The starting design is a 71-residue minibinder that lays its fifth strand along a strand of the cell shape determination protein CcmA, from unclassified Elusimicrobiota. None of the binders described here has been made or assayed, and all structures and outcomes are computed.

Target sequence: MFGSAPRGDSREGMTLIGEEAFFHGTLSVKGSLRVEGTFEGDISDAVEIEVGVKGRILGNVAAETVVVAGEIVGNVVAAHALELLSGAKLVGDVRAPKLRIDEGASFDGSCAMGSGEDKPRRRRGKTDVETERPQAEPIS

Starting binder sequence: GRYRYNDDGTLQLALPNGGYLIFDPKEYEITLVQKSGSSATLKQPEDLFLRNPERMIKAAENDPEFVRFFQ

Co-folded model of the target and the binder:
């Protein structure tokens, strides 16, 4: 009923974006992240990201493991695994060596499950990136 | 509240759960450091985020679920 005594998961070391929160920006995480509110922007560097049933991420996500019960709109790169739990919704592209989609989840996008080591070896002078050069640094 | 201004211009707020929030207004960053050593840093454009740090400090002092301060 009036759940002012929530006990949620008591995972130590987990950063929590609470249900009524709305954040916008670029989030870098050292450890685990649970999202129960809304985050708009990119999230990177996490070991594990959990998106709760009411959680929503609008933007790109990179972590070792991503578990979704709520919604992600954007691209996901999971270095180890992505799991879409029942009721989850993902709209965007996924790169993960393991993908699990439970019954009742919705995925609309493409998935690349092998992360072979192909690098665009062209003569891009500096590293490869694509950063390209320069281009990644407009004249301002 | 348990907060302090550091010499480098950041503001640090101790949280009831043993962690800390560090506000860096020059870089428009907020870092949460957990008691376990885990951390998360949020960077925002100036015009979207820290327009009212006093409000955030007040909210964080009154509520153990600090992240909802940014809604």

Binder Ser39, Thr41 and Lys43 form backbone hydrogen bonds with target Lys30, Ser28 and Thr26, respectively. Between them, binder Ala40 rests on target Thr15 and Val29, and binder Leu42 sits among target Phe23, Gly25, Leu27 and Phe39. Binder Gln34 and Ser38 hydrogen-bond to the target backbone at Met14 and Gly13, while binder Pro45 and Leu48 lean on target His24.

Trial 1 mutates binder Gln34 to Phe, Gln44 to His and Val67 to Tyr. Predicted affinity falls sharply, and the starting design remains the incumbent, the best design so far. Phenylalanine cannot make glutamine's hydrogen bond to target Met14, which may contribute, but the variant has no reliable pose to inspect.

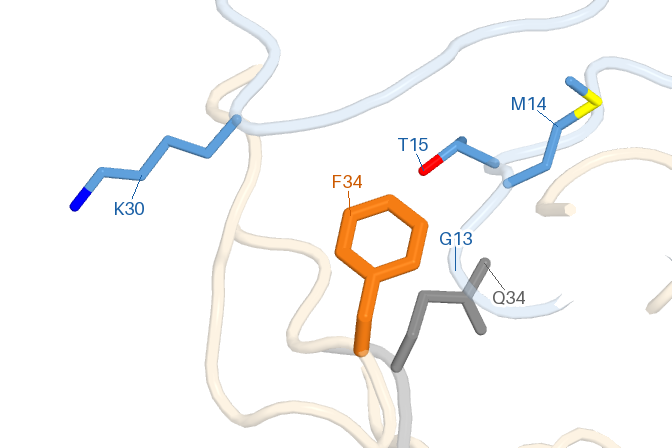
Gln34 to Phe is laid onto the earlier pose, with the old side chain gray, the new one orange, and target Gly13, Met14, Thr15 and Lys30 blue. Each close-up shows one of several predicted models, with close polar atoms joined by dashes; some don't hold up in repeat predictions, and the text doesn't count them.

Trial 2 changes Gly1 to Gln, Glu27 to Asn and Phe69 to Leu. The set is expected to enhance affinity and is carried forward. Leu69, in the binder's second helix, settles against target Phe23, whereas the phenylalanine had no lasting contact. The other two positions stay off the interface, though their share of the gain cannot be separated.

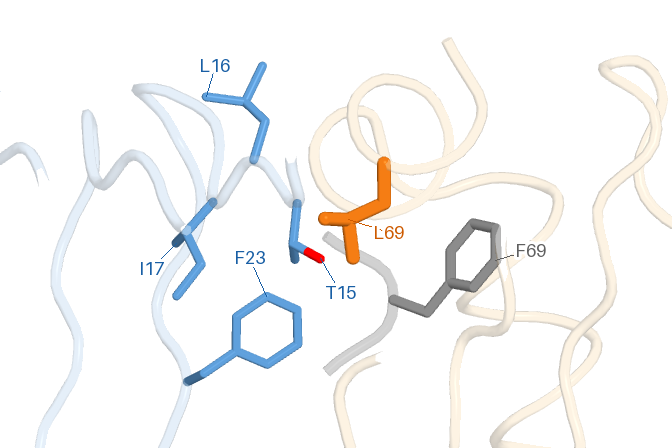
Phe69 to Leu appears near target Thr15, Leu16, Ile17 and Phe23, with the old binder laid onto the new pose.

Trial 3 combines Tyr3 to Ile, Pro53 to Lys and Phe70 to Ile. Predicted affinity rises, giving a new incumbent. The pose shifts, and binder Ile70 meets target Gly3 and hydrogen-bonds through its backbone to target Ser4, while binder Leu69 leaves target Phe23. The new hold may outweigh that loss; neither of the other mutated residues makes steady contact.

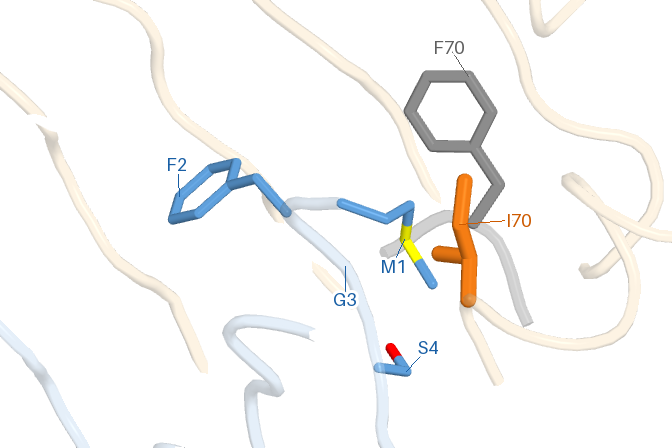
Phe70 to Ile is shown beside target Met1, Phe2, Gly3 and Ser4.

Trial 4 introduces Ser38 to Ala, Asn52 to Phe and Met56 to Phe. These are expected to reduce affinity and are dropped. Binder Ala38 still touches target Gly13. In the first helix, Phe52 gains packing against target Phe23, but Phe56 loses methionine's contacts with target Phe2 and Phe23, possibly a poor exchange.

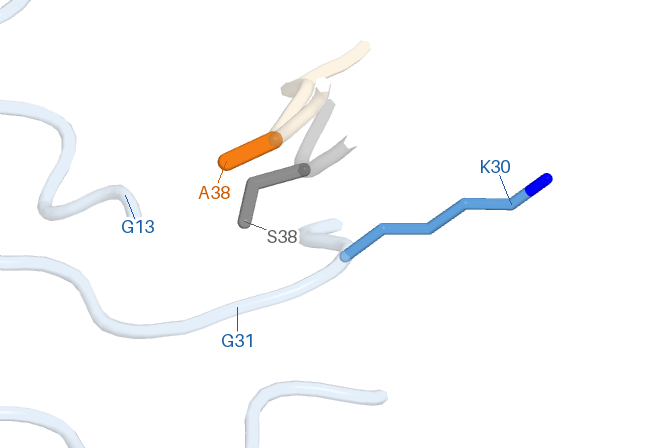
Ser38 to Ala is shown with target Gly13, Lys30 and Gly31.

Trial 5 changes Leu32 to Val, Gln34 to Gly and Thr41 to Ser. Predicted affinity drops steeply, so the incumbent stands. Binder Leu32 had rested on target Phe2 and Gly3, and binder Gln34 had hydrogen-bonded to target Ser4 and Gly13. Shorter side chains may forfeit these contacts, and glycine may loosen the fourth strand, but the variant cannot be placed with confidence.

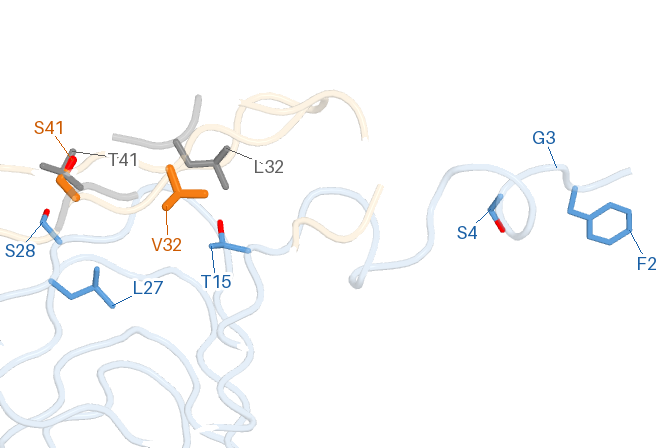
Thr41 to Ser and Leu32 to Val appear with target Phe2, Gly3, Ser4, Thr15, Leu27 and Ser28.

Trial 6 makes one mutation, Gln71 to His. It is expected to reduce affinity greatly and is discarded. The pose moves, the binder's terminal residue grazes target Leu16 instead of Ser4 and Ala5, and binder Gln34 gains packing on target Met14. These modest changes do not explain so large a loss.

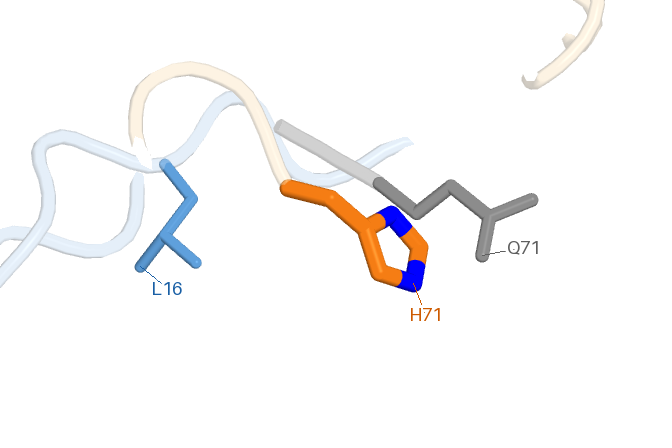
Gln71 to His appears by target Leu16, with the old binder laid onto the new pose.

Trial 7 brings Val33 to Leu, Ile57 to Leu and Asp63 to Pro. Predicted affinity rises, and all three are kept. None holds a target contact before or after, so the effect is probably indirect. The binder repositions: its Gln71 now pairs backbones with target Leu16 and lies against it, while its Ala40 releases target Val29.

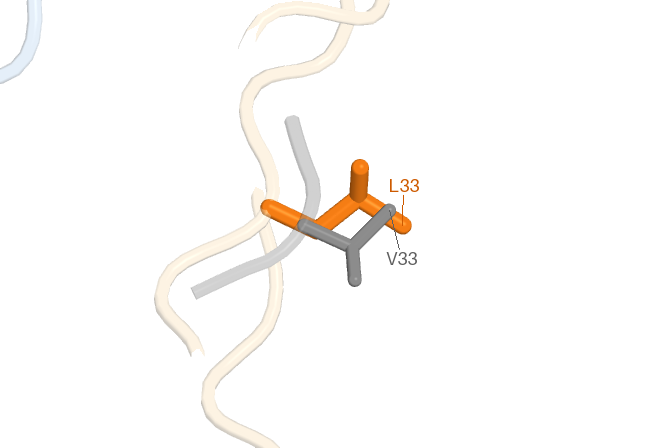
Val33 to Leu is shown, with no target residue near enough to draw.

Trial 8 changes Val67 to Ala alone. This is expected to enhance affinity, and the variant becomes the incumbent. Neither residue steadily touches the target, so contacts offer no explanation. Alanine generally suits a helix better than beta-branched valine and may stabilize the second helix.

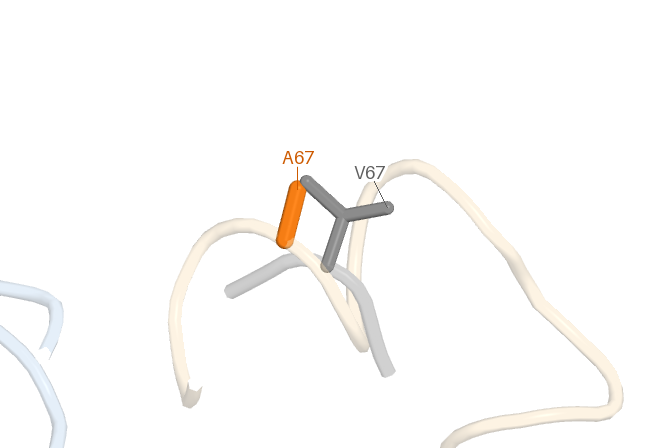
Val67 to Ala is shown, with no target residue within drawing range.

Trial 9 combines Leu32 to Thr, Thr41 to Asn and Leu48 to Met. Predicted affinity falls far below the incumbent's, and no dependable pose emerges. Binder Thr41 had paired with target Ser28, and asparagine's weaker preference for strands could disturb that pairing. Replacing binder Leu48, which lay on target His24, may also matter.

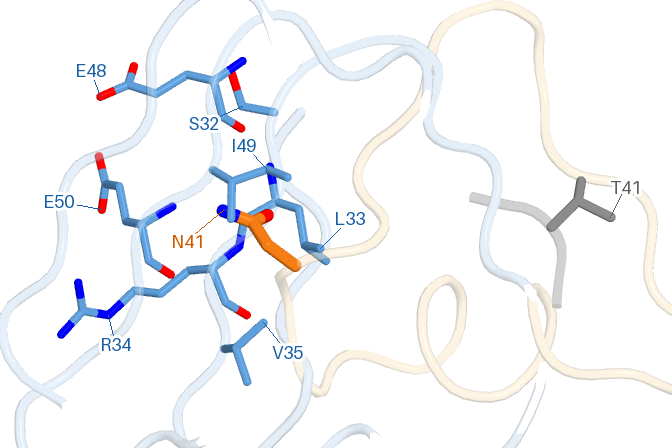
Thr41 to Asn is laid onto the earlier pose, with target residues including Ser32, Leu33, Arg34 and Glu50.

Trial 10 changes Ser36 to Glu, Leu42 to Tyr and Leu69 to Arg. A large reduction in affinity is expected, and the set is rejected. With the pose uncertain, the old contacts are the only guide. Tyrosine may be too bulky and polar for the hydrophobic site of binder Leu42. Binder Leu69, by now paired with target Gly18 and resting on target Ala21, also gives way to a charged residue.

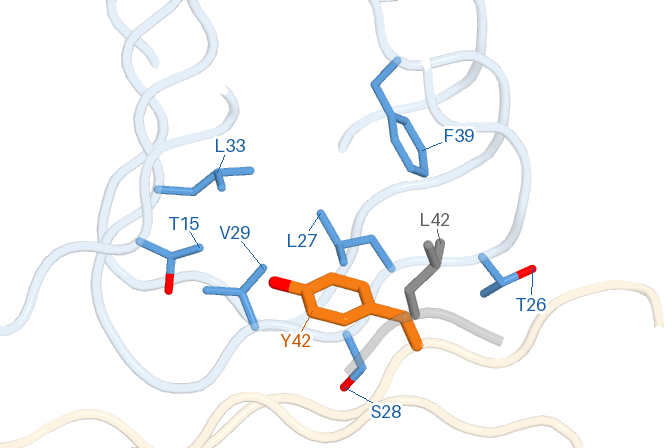
Leu42 to Tyr is laid onto the earlier pose, with target residues including Leu27, Val29, Leu33 and Phe39.

Trial 11 introduces Ser38 to Ala, Leu69 to Phe and Ile70 to Phe. Predicted affinity falls heavily, leaving the incumbent in place. Without a hydroxyl, binder Ala38 loses the hydrogen bond to target Gly13. Binder Phe69 reaches target Phe23 but gives up Gly18 and Ala21, and binder Phe70 only brushes the surface. The lost hydrogen bonds plausibly outweigh the aromatic contact.

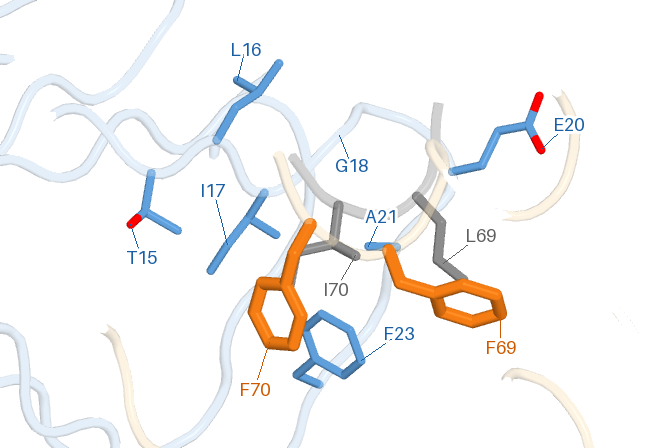
Leu69 to Phe and Ile70 to Phe appear with target residues including Leu16, Gly18, Ala21 and Phe23.

Trial 12 changes only Gln34 to Tyr. The mutation is expected to reduce affinity sharply and is not kept. Glutamine touched target Gly13, whereas tyrosine also lies against target Met14 and Thr15 and hydrogen-bonds to their backbones. Binder Ser38, however, loses its bond to target Gly13, suggesting that the ring gains contacts at a neighbor's expense.

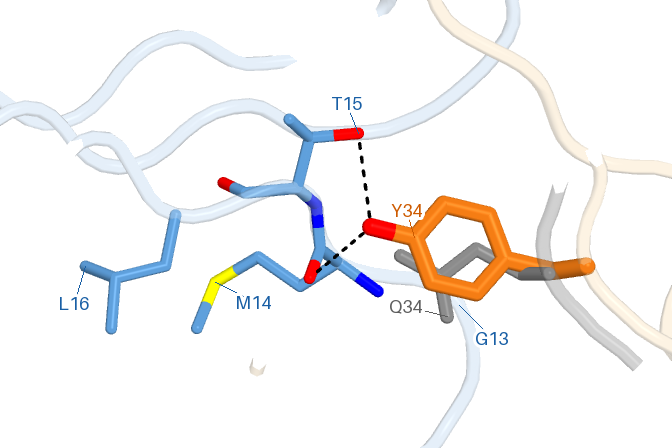
Gln34 to Tyr is shown with target Gly13, Met14, Thr15 and Leu16.

Trial 13 combines Ser39 to Trp, Leu42 to Gln and Ile70 to Leu. Predicted affinity plunges, and the incumbent stays. The variant finds no convincing pose. Glutamine would bring a polar amide among target Phe23, Leu27 and Phe39, and tryptophan might crowd the pairing at target Lys30.

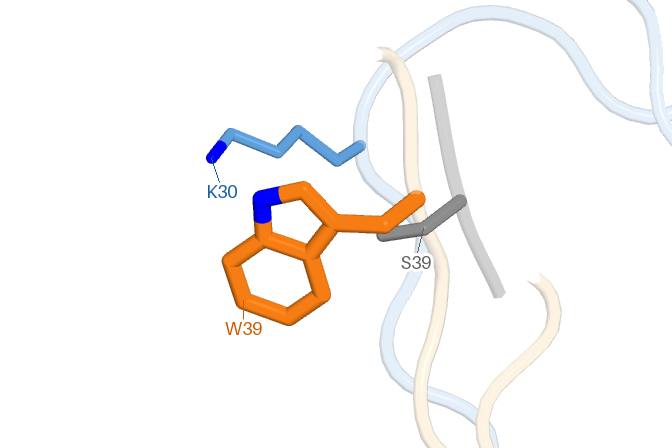
Ser39 to Trp is laid onto the earlier pose beside target Lys30.

Trial 14 changes Arg55 to His. Predicted affinity is about the same, and arginine is retained. It only skims target Glu20 and Phe22, so histidine's lack of steady contact seems to cost little.

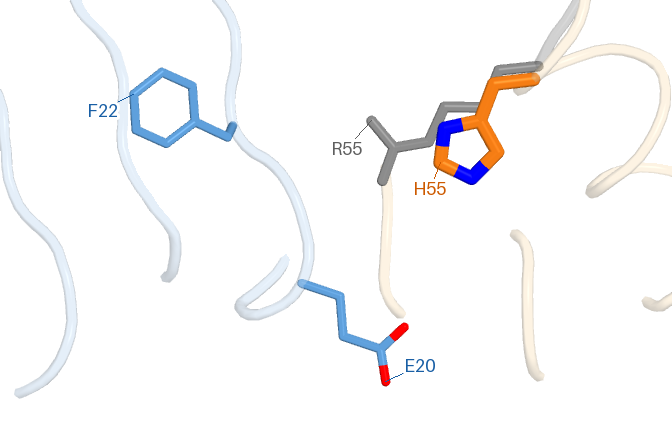
Arg55 to His is shown with target Glu20 and Phe22.

Trial 15 brings Asn52 to Trp, Arg68 to Ser and Leu69 to Tyr. Together they are expected to reduce affinity greatly and are set aside. Binder Trp52 adds packing and a hydrogen bond at target Phe22, and backbone pairing persists at binder positions 68 and 69. Yet serine loses arginine's salt bridge to target Glu20, and tyrosine rests on target Glu20 instead of Ala21. Either change could contribute.

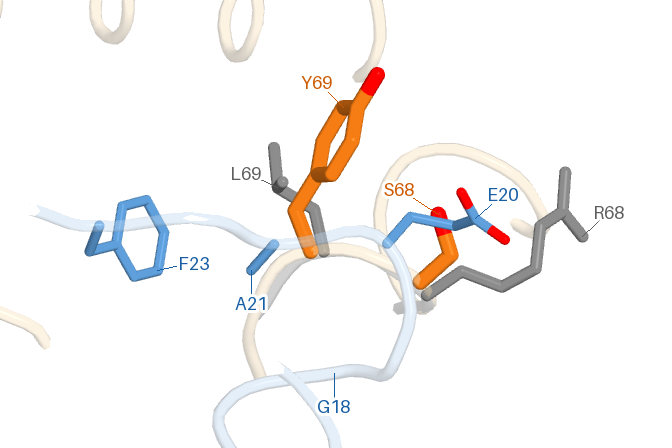
Leu69 to Tyr and Arg68 to Ser appear with target Gly18, Glu20, Ala21 and Phe23.

Trial 16 changes Gln71 to Met. Predicted affinity holds roughly level, so the incumbent keeps glutamine. Both residues lie against target Leu16 and pair with its backbone, a role that either flexible side chain apparently allows.

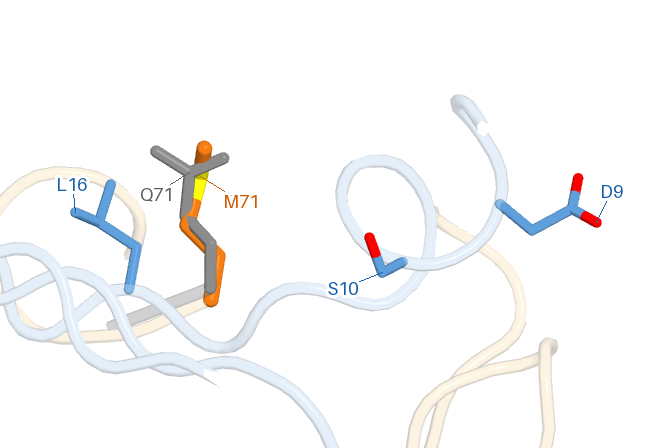
Gln71 to Met is shown with target Asp9, Ser10 and Leu16.

Trial 17 combines Gln44 to Asn, Arg68 to Lys and Ile70 to Met. Predicted affinity falls steeply, and none is adopted. Asparagine may be too short for glutamine's hydrogen bond to target His24, and lysine may not match arginine's geometry at target Glu20. Without a trustworthy pose, both remain conjecture.

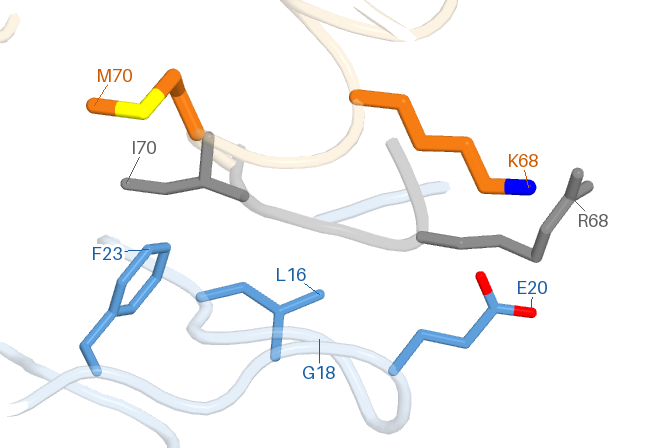
Arg68 to Lys and Ile70 to Met are laid onto the earlier pose near target Leu16, Gly18, Glu20 and Phe23.

The best design overall comes from trial 8, with a confidently modelled interface and predicted affinity far above that of the start. It carries Gly1 to Gln, Tyr3 to Ile, Glu27 to Asn, Val33 to Leu, Pro53 to Lys, Ile57 to Leu, Asp63 to Pro, Val67 to Ala, Phe69 to Leu and Phe70 to Ile.

Final binder sequence: QRIRYNDDGTLQLALPNGGYLIFDPKNYEITLLQKSGSSATLKQPEDLFLRNKERMLKAAENPPEFARLIQ

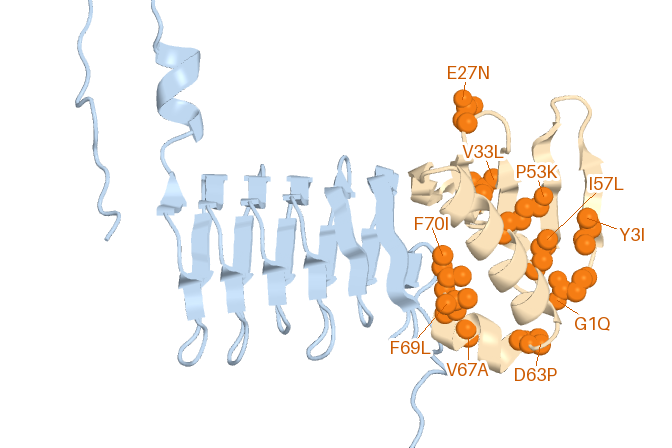
The final complex shows the target in pale blue and the binder in pale orange, with side chains that differ from the start as orange spheres.

The predictions favor a binder that pairs backbones with two stretches of this target: binder Ser39, Thr41 and Lys43 with target Lys30, Ser28 and Thr26, and binder Arg68, Leu69 and Gln71 with target Glu20, Gly18 and Leu16. Among binder side chains, they favor leucine at 42 for the hydrophobic patch around target Leu27, leucine at 69 against target Ala21, and arginine at 68 for the salt bridge. Binder Ser38 and Gln44 supply polar groups to the target backbone, while binder Leu48 covers target His24, and binder Asn52 and Met56 cover target Phe23. These preferences rest on contacts and combined mutations, so they are tentative.

Single mutations give firmer support to alanine over valine at binder position 67, glutamine over tyrosine at 34, and glutamine or methionine at 71, where histidine fared poorly in an earlier pose. The predictions also discourage polar replacements at 42, aromatic rings at 69, and added bulk that gains contact at the price of an existing hydrogen bond.